Edits to a minibinder against a Burkholderiales DUF3240 protein

The target is a DUF3240 domain-containing protein from Burkholderiales, and the sequence used here may be a single domain of it. The site combines a helix bearing charged and hydrophobic side chains, the loop that follows it, and two glutamates on another helix.

Target sequence: MTDCCLHLLCPVAVEERAIDLLLARSEAGVFTSAPTRAHGFAHGRLSAAEQVSGRSEATLIHLVLPQGDVDELLEELRRELRGSGVRHWVTAVLKHGELT

The starting design is a 79-residue minibinder that meets the site with its second and third helices: VEAQIARQRELNREMRRILRELQARPGDKRIEAEFRAVKNEFLFVIRALGGRGGRARKEVVAEFKGIKREFYAVVAANQ

A model of the two together, with the target as the first chain:
């Protein structure tokens, strides 16, 4: 069984909605979020302050889950967060666990 | 499990009531904060339940998601 890390780059306005969806999952494990700055957005997607700075405030979320669960989760996120500007990518995880 | 599911149903009813108040008074930050407090309690309880509860769990979570969609739509419309 292959495990993956799902990365979500969330605009700050969408962060709460995204985290709530992850917390409501039945297989919800521990995941992390961290503030970050995103670059390269089209000018029309930036606030006035962001246009001056050239940066957009965002939150990067990391969630480790089985590869077989990824598509279902992404479909749910798409359904619930359509048009929100959340970006995602998936990376392989060689090993993970909790030191108990 | 039955107690937690019953609590989840109560919290969903409370969120719907607060949502109706917010729809009547859009942009009221006290009502928004009240909704968020109940939403966070819902999430705390559902996390403690884990995956238990079967169909009843799925039903309360589906209802919760619908209520949340409406809440965020009201908040977004008044920014």
């Amino acid at each position: 069984m292959t495990d993956c890390c799902l990365h979500l780059l969330c605009p700050v306005a969408v962060e709460e909605r995204a985290i709530d969806l992850l917390l409501a999952r039945s297989e919800a494990g521990v995941f992390t979020s961290a503030p970050t700055r995103a670059h390269g957005f089209a000018h029309g997607r930036l606030s006035a302050a962001e246009q001056v700075s050239g940066r957009s405030e965002a939150t990067l979320i990391h969630l480790v889950l089985p590869q077989g669960d990824v598509d279902e989760l992404l479909e749910e996120l798409r359904r619930e967060l359509r048009g929100s500007g959340v970006r995602h990518w998936v990376t392989a995880v060689l090993k993970h666990g909790e030191l108990t | 499990v039955e107690a937690q599911i019953a609590r989840q149903r109560e919290l969903n009813r409370e969120m719907r009531r607060i949502l109706r108040e917010l729809q009547a008074r859009p942009g009221d930050k006290r009502i928004e904060a009240e909704f968020r407090a109940v939403k966070n309690e819902f999430l705390f309880v559902i996390r403690a339940l884990g995956g238990r509860g079967g169909r009843a769990r799925k039903e309360v979570v589906a209802e919760f998601k619908g209520i949340k969609r409406e809440f965020y739509a009201v908040v977004a419309a008044n920014q």

None of these binders has been made or assayed, so all structures and binding outcomes are predictions. Each mutant is built from the best design so far and compared with it, and edits always refer to the binder.

The first mutant is I46M + R47Y, in helix 2. Ile46 grazes target Leu23 and Ala24, while Arg47 lies against target Leu23 and Ala28 and hydrogen-bonds to the Gly29 backbone. The pair comes out far behind in the prediction. The mutant has no reliable placement on the target, so its contacts cannot be read. Tyrosine may be unable to replace arginine's hold on the loop, but the effects of the two edits cannot be separated.

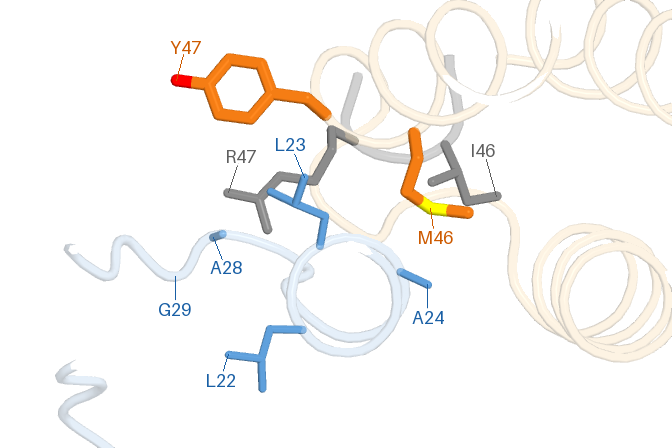
I46M + R47Y near target Leu22, Leu23, Ala24, Ala28 and Gly29, with old side chains gray, new ones orange and target residues blue. Only one of the repeated predictions is pictured each time, with dashes for its possible hydrogen bonds; a bond that most other predictions lack is treated as absent in the text.

K39I changes a helix 2 lysine that forms salt bridges with target Glu16 and Asp20 and also rests against Asp20. Predicted affinity decreases sharply, and no trustworthy bound arrangement emerges. Isoleucine is short, branched and uncharged, so it probably leaves these neighboring carboxylates without a positive partner they need.

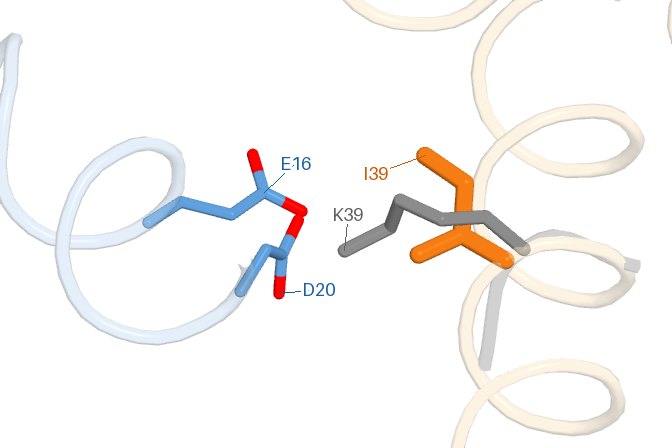
K39I, laid onto the earlier design's pose, beside target Glu16 and Asp20.

N12L replaces a helix 1 asparagine that has no lasting contact with the target. The edit is predicted to be beneficial and is carried forward. Leu12 makes no steady contact either, so the interface does not explain the gain. Leucine favors helices more than asparagine does and may stabilize the binder's own fold.

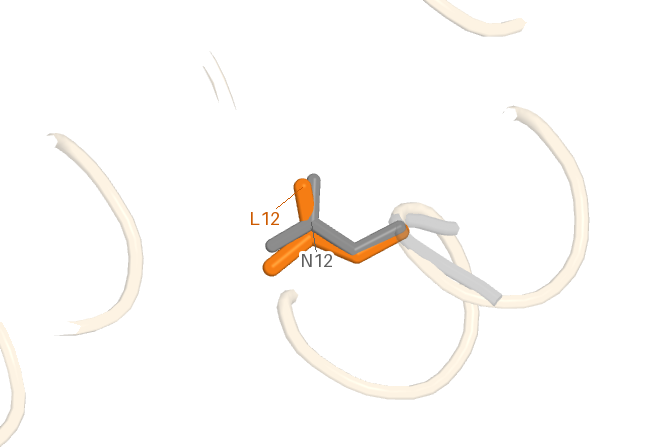
N12L, with no target residue near enough to draw.

R57K alters a helix 3 arginine that hydrogen-bonds to the backbone of target Ala24 and Arg25 and leans on Ser26. This mutant is predicted to bind worse. Lys57 hydrogen-bonds to Ser26 instead, and binder Lys65 loses its packing against target Leu21. Since the charge is unchanged, the likely loss is arginine's broad guanidinium group, which can reach neighboring backbone carbonyls at once.

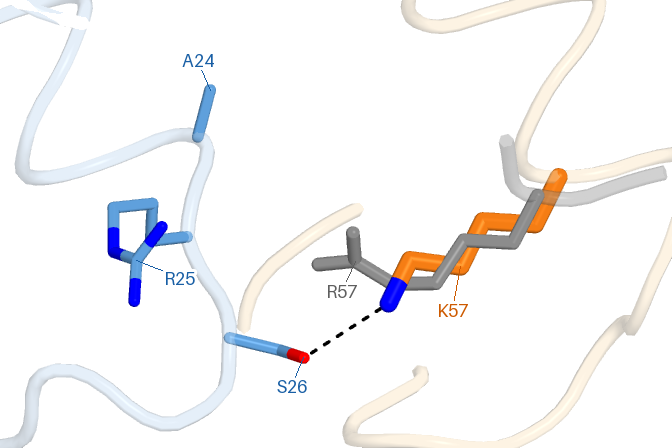
R57K beside target Ala24, Arg25 and Ser26.

L43N + V61L spans both interface helices. Leu43 in helix 2 sits against target Asp20, Leu23 and Ala24, and Val61 in helix 3 just reaches Ala24. By the score, the mutant is greatly inferior. Asn43 hydrogen-bonds to Asp20 and still meets Leu23, while Leu61 has no stable contact. Binder Ile46 gains packing on target Ala24 and binder Lys65 a salt bridge to target Glu80, but Arg57 lets go of the target loop. A polar amide probably suits this largely hydrophobic patch poorly, though V61L may share the blame.

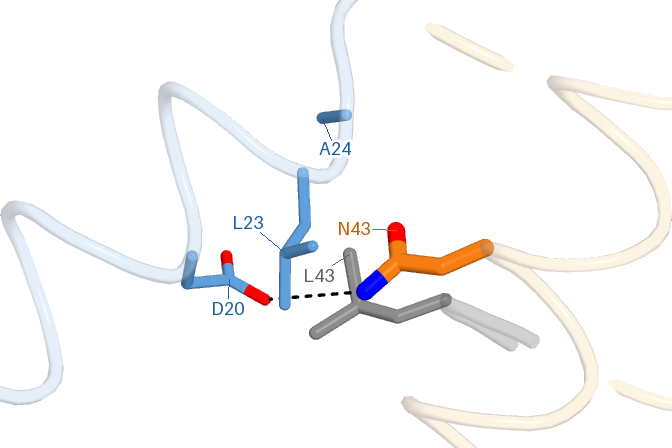
L43N among target Asp20, Leu23 and Ala24.

G66A + K68A places two alanines in helix 3. Gly66 has no regular target partner, whereas Lys68 lies against target Asp20 and forms a salt bridge with it. Predicted affinity increases, and both edits join N12L in the best design so far. Neither alanine holds a target contact, but binder Phe64 now settles against Asp20, and binder Tyr72 hydrogen-bonds to Asp20 while giving up its bond to target Glu16. Replacing glycine may steady the helix, and removing the lysine may make room for the aromatic rings. Either edit could be responsible.

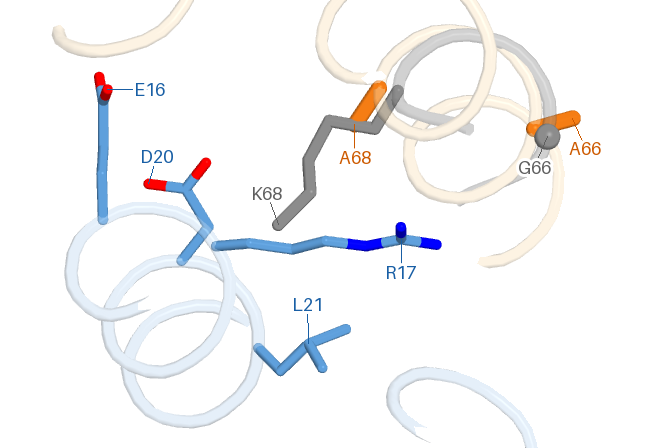
G66A + K68A with target Glu16, Arg17, Asp20 and Leu21.

K65G + Y72W also falls in helix 3. Lys65 rests on target Leu21 and pairs with Glu76, and Tyr72 lies across target Glu16 and Arg17 while bonding to Asp20. The combination is predicted to be deleterious. Trp72 keeps the tyrosine's contacts, but Gly65 only brushes target Ala24 and the binder shifts. Binder Val61 and Arg69 gain contacts as Leu43 and Arg47 lose some of their packing. Glycine's missing side chain and flexibility are plausible causes, as is the bulkier tryptophan.

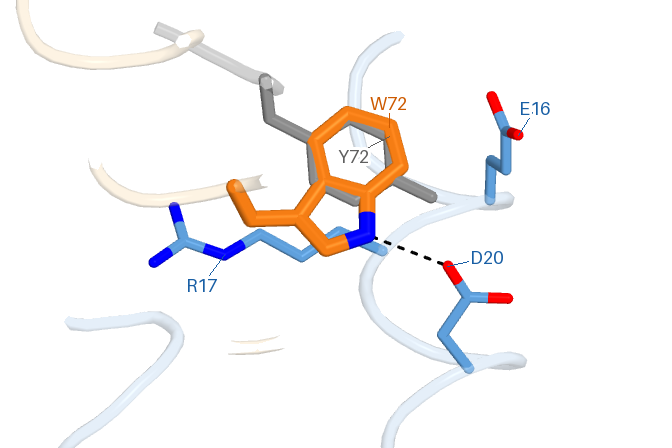
Y72W next to target Glu16, Arg17 and Asp20.

V61I + Y72N changes the valine that skims target Ala24 and the tyrosine that engages target Glu16, Arg17 and Asp20. In the prediction, this mutant comes out behind. Ile61 still only skims Ala24, and Asn72 retains just the packing against Arg17. Binder Arg57 loses its backbone hydrogen bonds, and binder Phe64 leaves Asp20. Asparagine seems too small to cover the surface that the ring spans, although its effect is not isolated here.

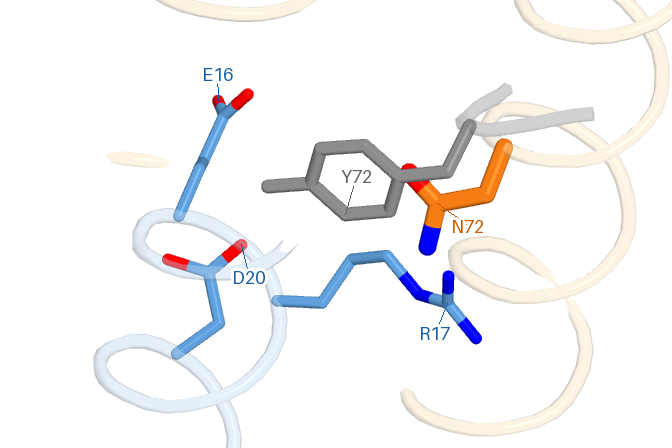
Y72N with target Glu16, Arg17 and Asp20.

R36Y + G51L replaces a helix 2 arginine, which both contacts and salt-bridges target Glu16, and a loop glycine in slight contact with target Ser26. Predicted binding is much worse. Tyr36 hardly reaches Glu16, and Leu51 finds no steady partner. Binder Ile46 and Arg47 pick up contacts in and beside the target loop, but Arg57 loses its hold there. The missing salt bridge could account for the drop, and so could a leucine that distorts the binder's loop ahead of Arg57.

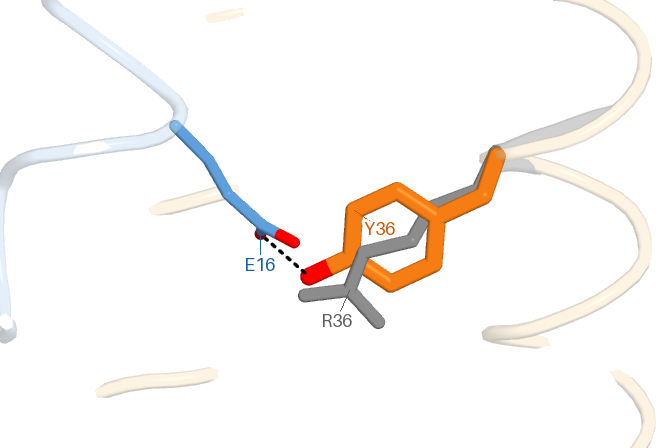
R36Y beside target Glu16.

R69Y swaps a helix 3 arginine that forms a salt bridge with target Glu80 but also sits near the like charge of target Arg17. The edit is predicted to be neutral and is not kept. Tyr69 makes only glancing contact with Arg17. Losing an attraction and relieving a repulsion may roughly cancel.

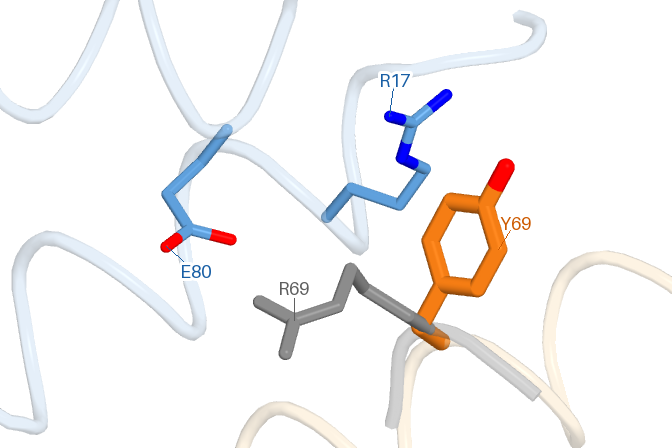
R69Y with target Arg17 and Glu80.

I46E puts a charge in place of the helix 2 isoleucine at the fringe of target Leu23 and Ala24. Predicted affinity is about unchanged, so isoleucine stays. Glu46 packs against Ala24, while binder Arg57 loses its bond to the target Arg25 backbone and binder Phe64 its contact with target Asp20. The position is probably exposed enough for a carboxylate to remain solvated.

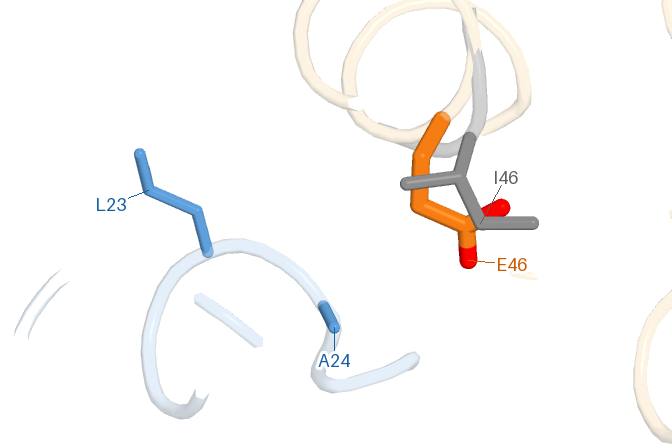
I46E near target Leu23 and Ala24.

I46L exchanges the same isoleucine, with its light touch on target Leu23 and Ala24, for an isomer. The mutant comes out about level in the prediction and is set aside. Leu46 rests more fully on Ala24, and the other contacts hold. As with glutamate, closer packing at this spot appears to add little.

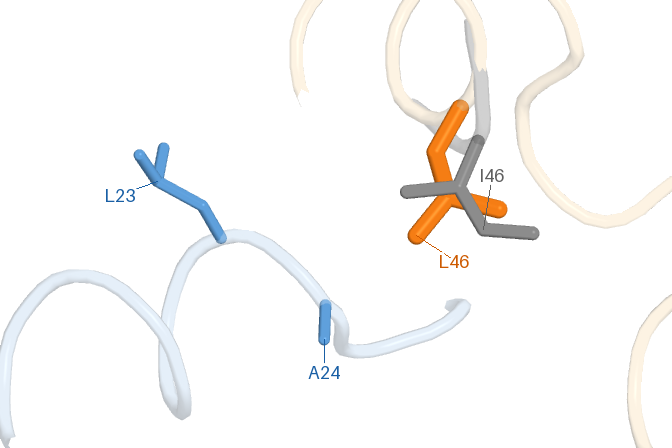
I46L near target Leu23 and Ala24.

K65E + R69M removes two positive charges from helix 3: the lysine that meets target Leu21 and Glu76, and the arginine paired with target Glu80. The result is inferior by the score. Glu65 still lies on Leu21 and finds a salt bridge to target Arg25, but it is close to the negative Glu76 and Glu80. Met69 scarcely touches target Arg17 and Glu80. Repulsion at Glu65 is a likely cause, given that R69Y is tolerated, but methionine is not tested alone.

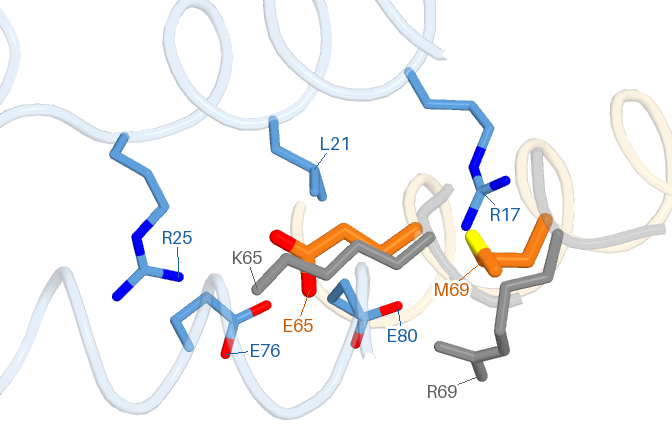
K65E + R69M among target Arg17, Leu21, Arg25, Glu76 and Glu80.

R47Q + F64Y edits the helix 2 arginine that reaches target Leu23, Ala28 and Gly29, along with the helix 3 phenylalanine resting on target Asp20. Predicted affinity decreases. Gln47 keeps only a faint contact with Leu23, and Tyr64 merely grazes target Asp20 and Ala24. Glutamine may be too short to reach the loop backbone, and the added hydroxyl may unseat the ring.

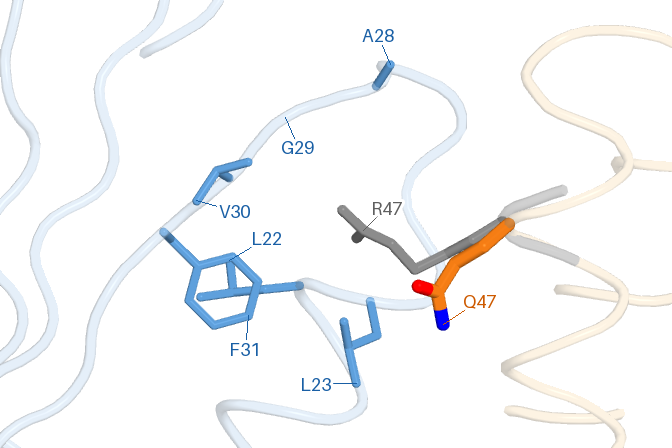
R47Q with target Leu22, Leu23, Ala28, Gly29, Val30 and Phe31.

R47K + K65R preserves both charges. Arg47 lies along target Leu23 and Ala28 and bonds to Gly29, while Lys65 meets target Leu21 and Glu76. The mutant is predicted to bind worse. Lys47 hydrogen-bonds to the Ala28 backbone but loses the arginine's packing and its bond to Gly29. Arg65 keeps the lysine's contacts and adds packing against Glu76. These contacts suggest that position 47 needs arginine's shape, though the paired edits cannot prove it.

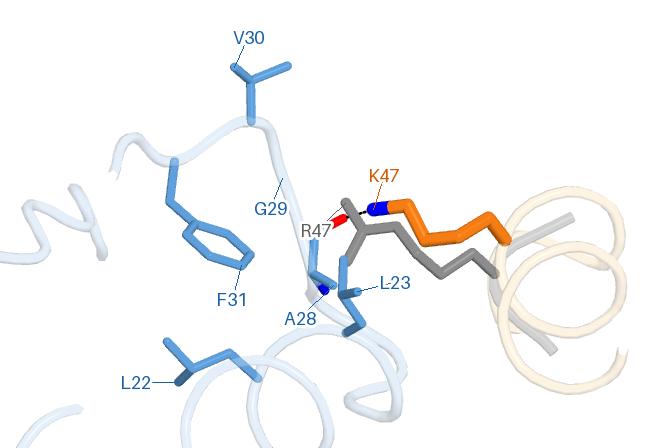
R47K with target Leu22, Leu23, Ala28, Gly29, Val30 and Phe31.

K39Y + L43H puts rings on successive turns of helix 2, where Lys39 bridges target Glu16 and Asp20 and Leu43 covers target Asp20, Leu23 and Ala24. The pair is predicted to be strongly deleterious, and the mutant cannot be placed on the target with confidence. Lost charge pairing and a poorer hydrophobic fit would both agree with the earlier mutants at these positions, but there are no contacts to confirm either.

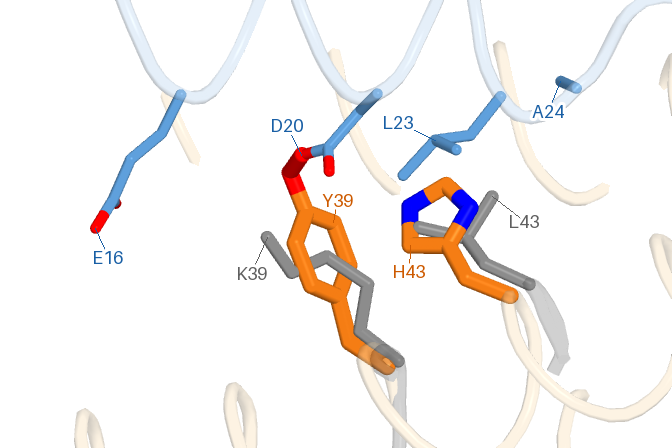
K39Y + L43H near target Glu16, Asp20, Leu23 and Ala24.

The overall best design is N12L + G66A + K68A. It comes out far ahead of the start in the prediction, and its interface is modelled with confidence.

Final sequence: VEAQIARQRELLREMRRILRELQARPGDKRIEAEFRAVKNEFLFVIRALGGRGGRARKEVVAEFKAIAREFYAVVAANQ

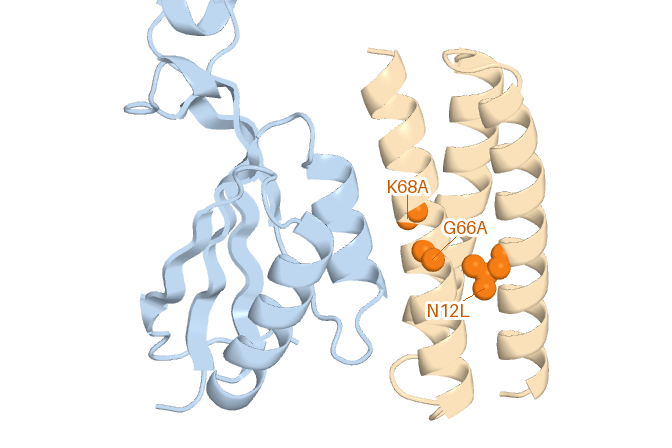
The whole final complex, with the target pale blue, the binder pale orange and the side chains changed by N12L + G66A + K68A as orange spheres.

The predictions favor a binder that meets the target's acidic residues with well-placed positive charges. The clearest case is Lys39, paired with target Glu16 and Asp20. Mutants with two edits also support Arg36 against target Glu16, and a long basic side chain at position 65 against target Leu21 and Glu76. Some salt bridges are dispensable: position 69 tolerates tyrosine, and the best design has alanine at 68.

At the target loop, the predictions favor arginines that bond to the backbone, at binder position 57 and probably at 47. Packing comes from binder Leu43 on target Leu23 and Ala24, and from the binder's Phe64 and Tyr72 rings around target Glu16, Arg17 and Asp20. Away from the interface, helix-forming residues at binder positions 12 and possibly 66 appear helpful, while position 46 accepts leucine or glutamate without gain. The changes to avoid are removing the charge at 39 and substituting lysine at 57. On the weaker evidence of paired edits, the predictions also disfavor a polar residue at 43, glycine or an acid at 65, and replacing Arg36, Arg47 or Tyr72.